Q: The target is an HTH hxlR-type domain-containing protein from Pseudonocardiaceae.

Target sequence: MADWDMPYRQQVRDTLAVLNGDWTVAVLAALAPGERRFGELRAEVNEVEERIGWASHTRPLSEKVLTTTLQRLHDEGLVERRAEGDRFGAVWYRLTPAGRSLLRALRSLVDWAREYRAPPP

Starting binder sequence: LEKIKKKYRKEFERSKANVEEEAEKLNPKMQKEIDQLLEGLTNLVEDALSRDDLSEEELKQAIKFLRHLMTFIMAIVIHKLREQKKEEAASN

Predicted starting complex, target first:
Amino acid sequence: MADWDMPYRQQVRDTLAVLNGDWTVAVLAALAPGERRFGELRAEVNEVEERIGWASHTRPLSEKVLTTTLQRLHDEGLVERRAEGDRFGAVWYRLTPAGRSLLRALRSLVDWAREYRAPPP
Amino acid sequence: LEKIKKKYRKEFERSKANVEEEAEKLNPKMQKEIDQLLEGLTNLVEDALSRDDLSEEELKQAIKFLRHLMTFIMAIVIHKLREQKKEEAASN
């Protein structure tokens, strides 16, 4: 097994902490089909969460929380913001290549679990 | 701890059923793809719930992550449903 020193272990832990943010996966997944404006992104995340019906969230995604989440994902290099024209132009959010790669990794994790984590008989 | 595991199992089964209900609307090829994803997630959930070496906080964090994977799967289903409707409209 190829081992790295302590900075690598810290980087892995930091990455996993990002993934476990309350809205991180929901926001990334909502951007997978393509770029979205802020309101459309918020609505898409809330629609997905409502259809799942998992009781851990009692409140829909607020504008304040989405703003904070987008800033964090931008700082992590997973989401980028694109503005059109002047200050009144549309603002779009989209996945970076790193963000897309992360979603592919999540898909691969689930695929792996299907093959190698079957419950004991 | 067993009471909390029972709660998480109920929540997982309900959310899984909701995803399955939406996925029933997909064509058979896409439905099979979603079923495979749900099988993988089910394996992870059952593994987490069967462990006896996790604290309550560790179990909570593991389940939180697995919930995010269900969100990911549902987002895939919703996207595929929209693509299917678009394709059907284009074909008359």
């Amino acid at each position: 097994m190829a081992d790295w020193d302590m900075p690598y272990r810290q980087q892995v832990r930091d990455t996993l902490a990002v993934l476990n943010g309350d809205w991180t996966v929901a926001v990334l997944a909502a951007l997978a089909p393509g770029e979205r404006r802020f309101g459309e992104l918020r609505a898409e995340v809330n629609e997905v969460e409502e259809r799942i019906g998992w009781a851990s969230h009692t409140r829909p995604l607020s504008e304040k929380v989405l703003t904070t989440t987008l800033q964090r994902l931008h700082d992590e290099g997973l989401v980028e913001r694109r503005a059109e024209g002047d200050r009144f132009g549309a603002v779009w959010y989209r996945l970076t290549p790193a963000g897309r790669s992360l979603l592919r990794a999540l898909r691969s994790l689930v695929d792996w679990a299907r093959e190698y984590r079957a419950p004991p008989p | 701890l067993e009471k909390i595991k029972k709660k998480y199992r109920k929540e997982f089964e309900r959310s899984k059923a909701n995803v399955e209900e939406e996925a029933e609307k997909l064509n058979p090829k896409m439905q099979k793809e979603i079923d495979q994803l749900l099988e993988g997630l089910t394996n992870l959930v059952e593994d987490a719930l069967s462990r006896d070496d996790l604290s309550e906080e560790e179990l909570k964090q593991a389940i939180k992550f697995l919930r995010h994977l269900m969100t990911f799967i549902m987002a895939i289903v919703i996207h595929k449903l929209r693509e299917q409707k678009k394709e059907e409209a284009a074909s008359n």

A: All structures and binding effects here are model predictions, not experimental findings.

Q: The first trial is E33R+L44Q+R82A. In binder helix 2, E33 has no stable contact and L44 rests on target A113. In helix 3, R82 forms salt bridges with target E44 and E47, near target R36. Is this variant predicted to bind worse than the starting baseline?

A: Yes, far worse. No reliable bound arrangement emerges, so the new contacts are unknown. Losing a hydrophobic contact, removing salt bridges or reversing a charge could each contribute.

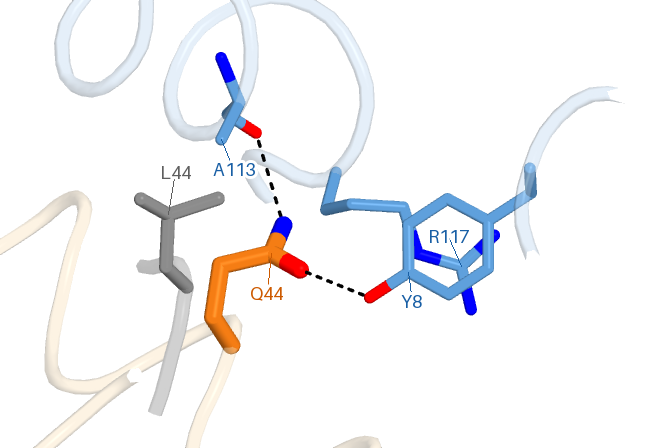
Binder mutation L44Q near target Y8, A113 and R117, with the old side chain gray, the new one orange and target residues blue. Dashes in these pictures mark polar contacts in a single prediction; only those that persist from model to model count as bonds in the text.

Q: In binder helix 1, R14 grazes target G53 and A55. Does R14K weaken predicted binding?

A: No, it is essentially unchanged. Lysine brushes only target G53, and binder F65 gains contact with target L19. The swap keeps the charge at a peripheral position, which probably explains the tolerance.

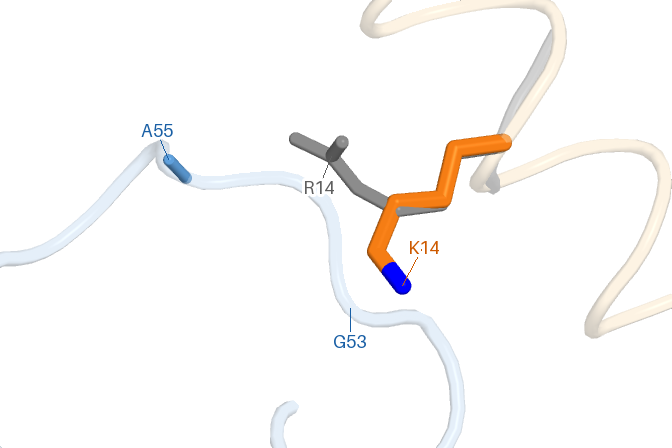
Binder mutation R14K beside target G53 and A55.

Q: Next is N43E+L44Y+K64Y. Binder N43 hydrogen-bonds to the backbone of target A113 and R114, and L44 touches A113. In helix 3, binder K64 bonds to target N20's backbone and pairs with D22. How does predicted binding change?

A: It erodes sharply. Binder E43 loses those backbone bonds, while Y44 reaches target L109, W112 and A113. Binder Y64 hydrogen-bonds along target N20 to D22, but the salt bridge is gone. The new contacts apparently fail to compensate, though no single mutation can be blamed.

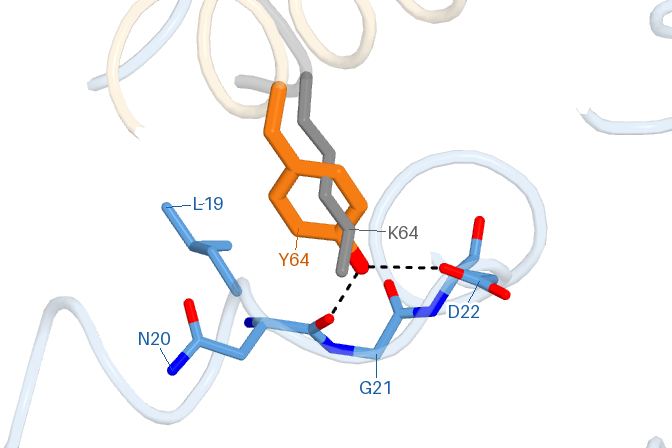
Binder mutation K64Y beside target L19, N20, G21 and D22.

Q: Binder L37, in helix 2, lies against target R107 and V110. Should I expect L37H to leave binding intact or change it?

A: Expect a change for the worse. Histidine keeps both contacts and adds a hydrogen bond to target D111, but binder N18 and T71 stop packing against target I52. A polar ring probably suits the surface around V110 less well than leucine does.

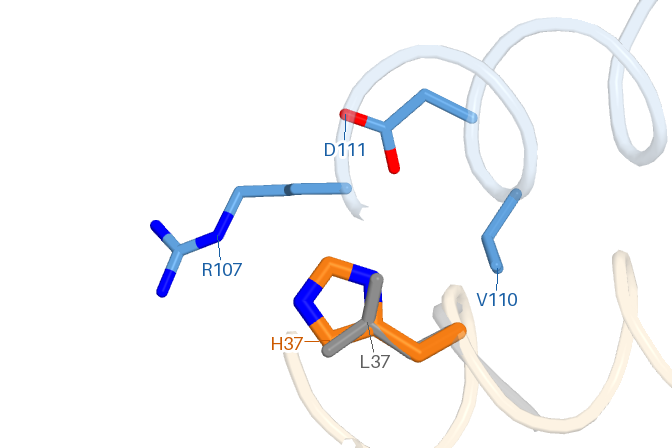
Binder mutation L37H with target R107, V110 and D111.

Q: Binder L44 touches target A113. Is the L44M variant predicted to bind worse than the baseline?

A: No, it is about equivalent, so the baseline stays. Methionine contacts target V110 as well as A113. A flexible hydrophobic chain seems able to do leucine's job here.

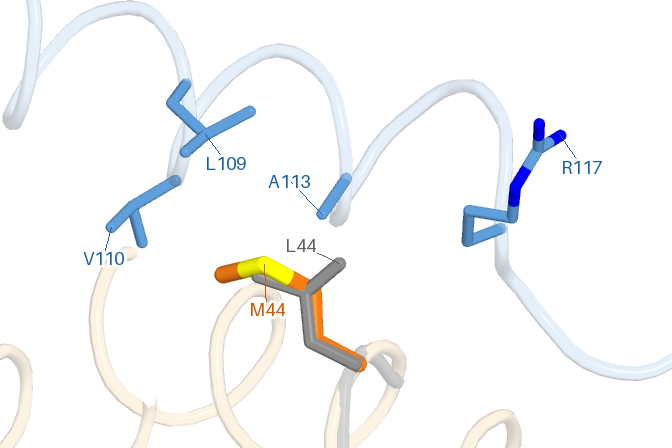
Binder mutation L44M near target L109, V110, A113 and R117.

Q: Now S15V+N18V+N43W. In binder helix 1, S15 touches target W54 and N18 bonds to target I52's backbone. Binder N43 bonds to the backbone of target A113 and R114. Does this make a weaker binder in the model?

A: No, predicted binding holds about level. Binder V15 touches target I52 and W54, while V18 loses its hydrogen bond and only skims R51. Binder W43 lies against target R117 and A118 and bonds to R117's backbone. Gains and losses may cancel.

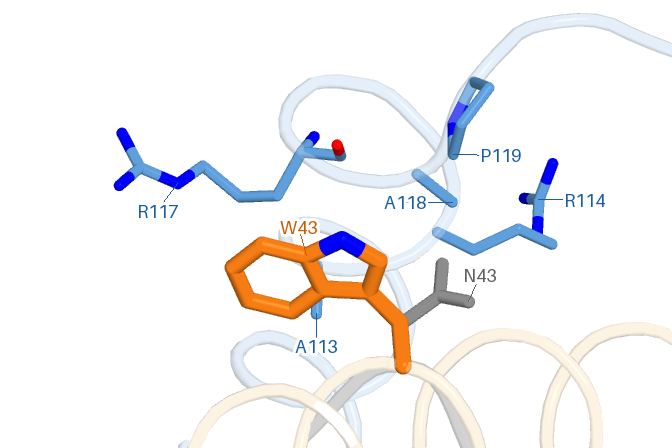
Binder mutation N43W with target A113, R114, R117, A118 and P119.

Q: Binder E11 and S15 both contact target W54, and binder K64 engages target N20 and D22. What does E11P+S15T+K64F do to computed binding?

A: It leaves it roughly as is. Binder P11 has no lasting contact, T15 touches target I52 and W54, and F64 rests on N20 without lysine's polar bonds. The salt bridge to target D22 therefore looks dispensable, at least in this combination.

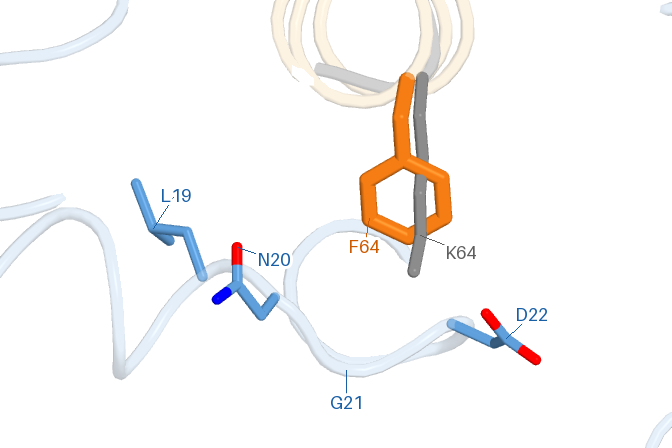
Binder mutation K64F beside target L19, N20, G21 and D22.

Q: Binder I78, in helix 3, sits against target V48 and R51. Should I expect I78V to preserve binding or alter it?

A: Expect it to be preserved. Valine reaches the same residues, so isoleucine's extra carbon probably adds little. The starting design remains the baseline.

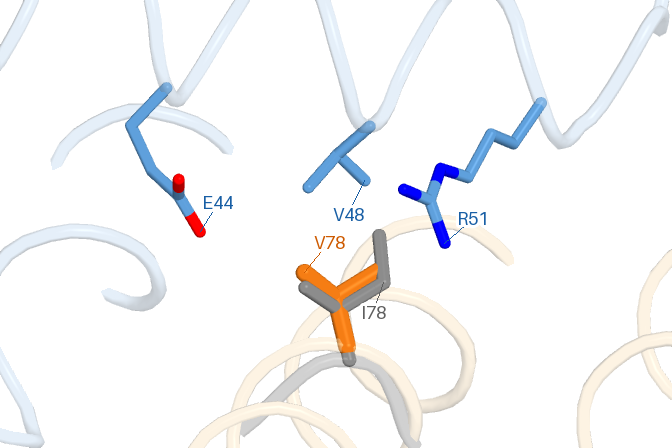
Binder mutation I78V near target E44, V48 and R51.

Q: Binder S15 lies against target W54. Is the S15A variant computed to bind worse than the baseline?

A: No, better, and it becomes the new baseline. Alanine keeps the W54 contact. Elsewhere, binder H68 gains a hydrogen bond to target N20, while binder R67 loses its salt bridge to target E49. Alanine favors helices and offers the tryptophan a small nonpolar surface, which may explain the gain. The larger valine and threonine brought no predicted gain, though both came with other mutations.

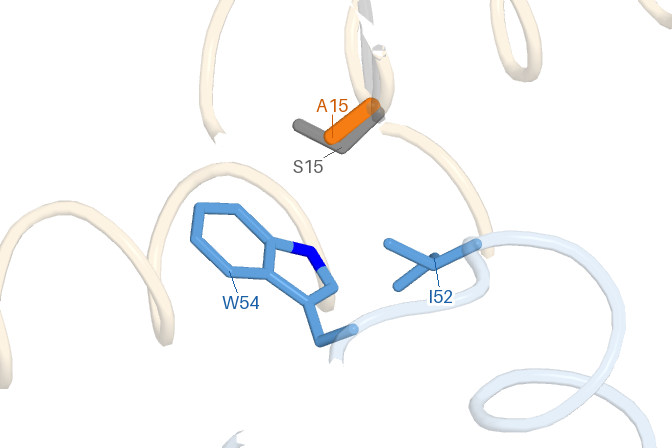
Binder mutation S15A beside target I52 and W54.

Q: Binder Q36, in helix 2, leans on target R114. Does Q36N weaken the modelled binding?

A: No, it stays about the same, and the baseline is kept. The shorter amide still reaches R114, so length seems to matter little here. Some binder helix 3 contacts with target N20 disappear without evident cost.

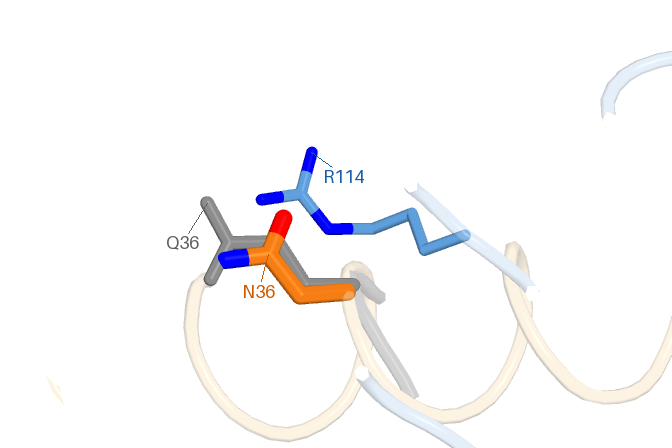
Binder mutation Q36N beside target R114.

Q: Consider Q36D+H68D+H79N. Binder Q36 touches target R114. In helix 3, binder H68 hydrogen-bonds to target N20 and G21 and touches D22 and V25, while H79 meets target P33. How is binding predicted to respond?

A: It hardly moves, so these mutations are not kept. Binder D36 and N79 retain their partners, but D68 keeps only target V25. The histidine's network along that target loop appears not to be essential.

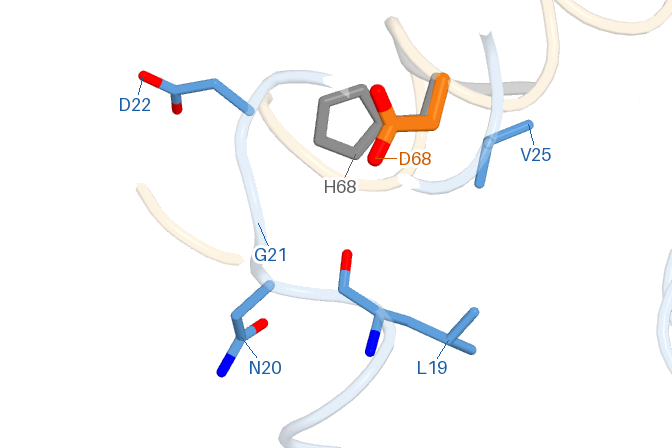
Binder mutation H68D with target L19, N20, G21, D22 and V25.

Q: Next comes A15I+E33A+E39Y. Binder A15 touches target W54, and binder E39, in helix 2, touches R114. In the current baseline, binder E33 forms a salt bridge with target R107. Should I expect binding to hold or change?

A: Expect a large change for the worse. Binder A33 loses the salt bridge, and Y39 still touches target R114. Binder I15 contacts target I52 and W54, while binder F12 comes away from W54. The lost charge pair or crowding near the tryptophan could be responsible, but neither is isolated.

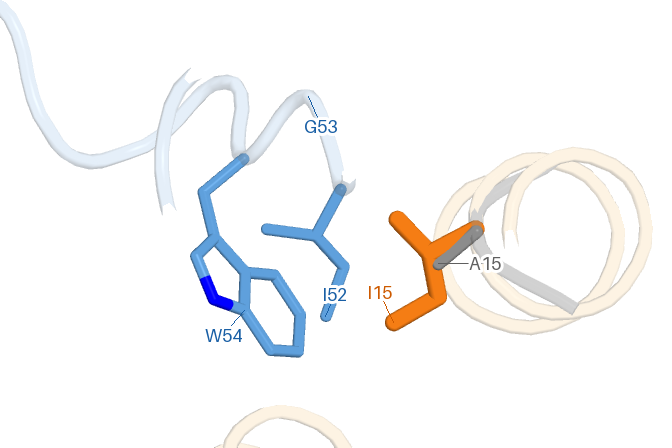
Binder mutation A15I near target I52, G53 and W54.

Q: Binder E33 pairs with target R107, N43 bonds to the backbone of target A113 and R114, and H68 bonds to target N20 and G21. Is the E33D+N43Q+H68M variant predicted to bind worse than the baseline?

A: Yes, much worse. The shorter binder D33 scarcely reaches target R107. Binder Q43 and M68 keep their packing but lose their hydrogen bonds, and a new salt bridge from binder D47 to target R117 does not rescue the design. Every variant changing E33 has fared badly, which suggests that glutamate matters, although it never changed alone.

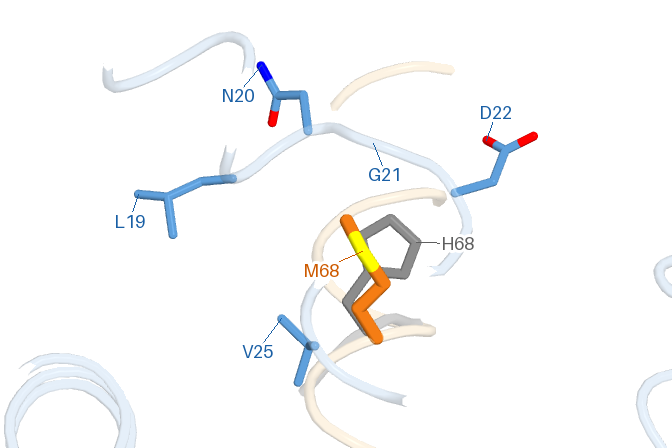
Binder mutation H68M with target L19, N20, G21, D22 and V25.

Q: Now Y8F+H68D+A75H. Binder Y8, in helix 1, has no persistent contact. Binder H68 engages target N20 to D22 and V25, and binder A75, in helix 3, touches target V48. Does this weaken predicted binding?

A: No, it strengthens it, and all three mutations join the baseline. Binder H75 reaches target A29 and A30 as well as V48, F8 grazes W54, and D68 touches only V25. Binder K64 trades its salt bridge for backbone bonds to target L19 and G21. Histidine may fill space that alanine left empty, and H68D brought no gain in its earlier combination, but the credit cannot be assigned to one mutation.

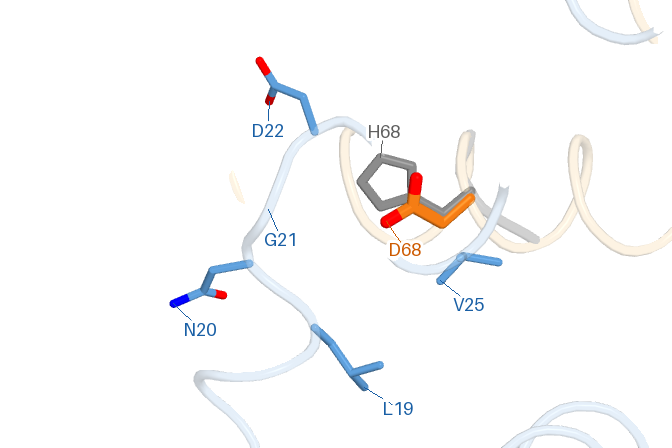
Binder mutation H68D beside target L19, N20, G21, D22 and V25.

Q: Binder I78 contacts target V48 and R51. How does I78Q affect computed binding?

A: It leaves it about as it was, and the baseline stands. Glutamine gives up V48 but hydrogen-bonds to R51, plausibly an even trade. Together with valine, it suggests a forgiving position.

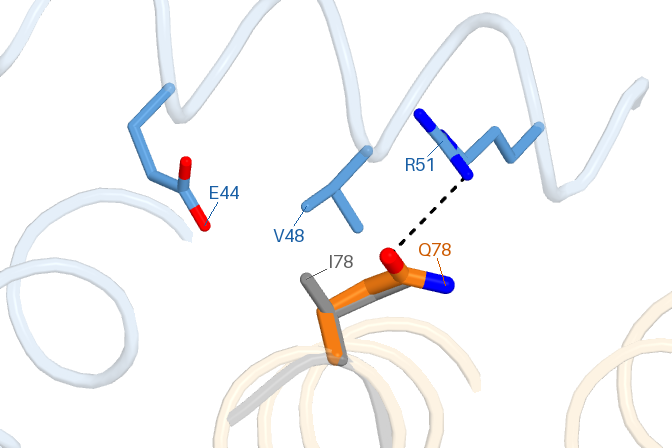
Binder mutation I78Q near target E44, V48 and R51.

Q: Binder G40, within helix 2, lightly touches target V110, A113 and R114. Should I expect G40P to leave binding intact or change it?

A: Expect it to become far worse. Proline presses against target A113 and R114, while binder E39 loses R114, N43 loses its bond to A113, and F65 leaves target L106. Proline cannot donate a backbone hydrogen bond and probably distorts the helix where it passes close to the target.

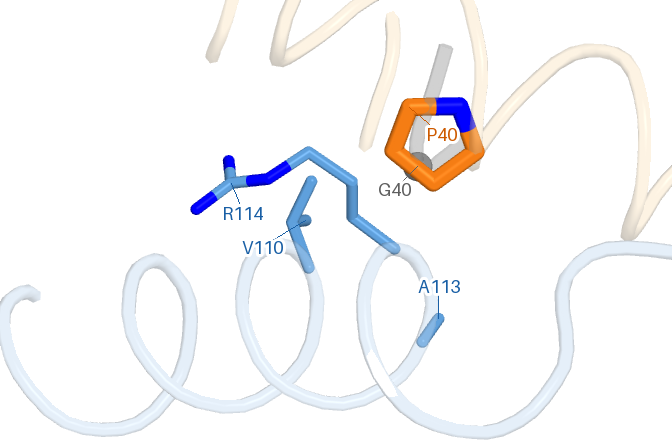
Binder mutation G40P with target V110, A113 and R114.

Q: Which design is best overall?

A: The one carrying Y8F+S15A+H68D+A75H, which has a confidently modelled interface and is predicted to bind better than the start.

Final binder sequence: LEKIKKKFRKEFERAKANVEEEAEKLNPKMQKEIDQLLEGLTNLVEDALSRDDLSEEELKQAIKFLRDLMTFIMHIVIHKLREQKKEEAASN

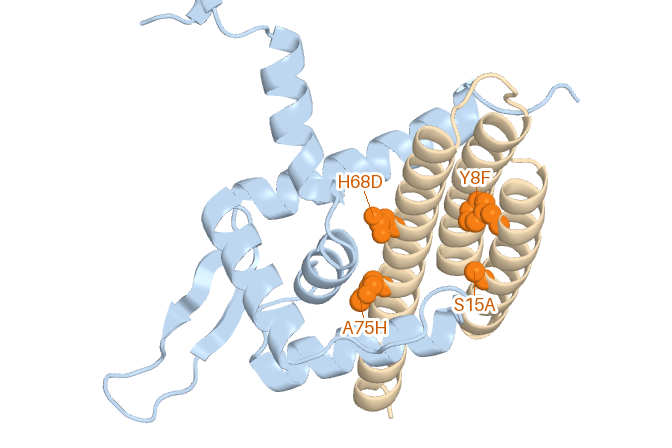
The whole final complex, with the target pale blue, the binder pale orange and side chains that differ from the start as orange spheres.

Q: What does this target want from a binder?

A: The predictions favor hydrophobic side chains along helix 3. Binder F65, L69 and F72 cover the target stretch from L103 to V110, while M70, T71 and M74 meet target V48, I52 and W54. These were never varied, so the evidence for them is structural only. The best design also has alanine at binder position 15 against target W54, and histidine at 75 reaching target A29 and A30.

On binder helix 2, the predictions favor leucine at 37, leucine or methionine at 44, and glycine at 40. Around the edges, they support keeping binder E33 opposite target R107, a backbone hydrogen bond from binder position 43, and binder R82 opposite target E44 and E47, though that evidence comes from combined mutations. Binder positions 14, 36 and 78 tolerate the substitutions tried.

They disfavor proline at binder position 40 and histidine at 37 and, less certainly, glutamine or tyrosine at 44 and isoleucine at 15. An added hydrogen bond or salt bridge does not by itself ensure better predicted binding.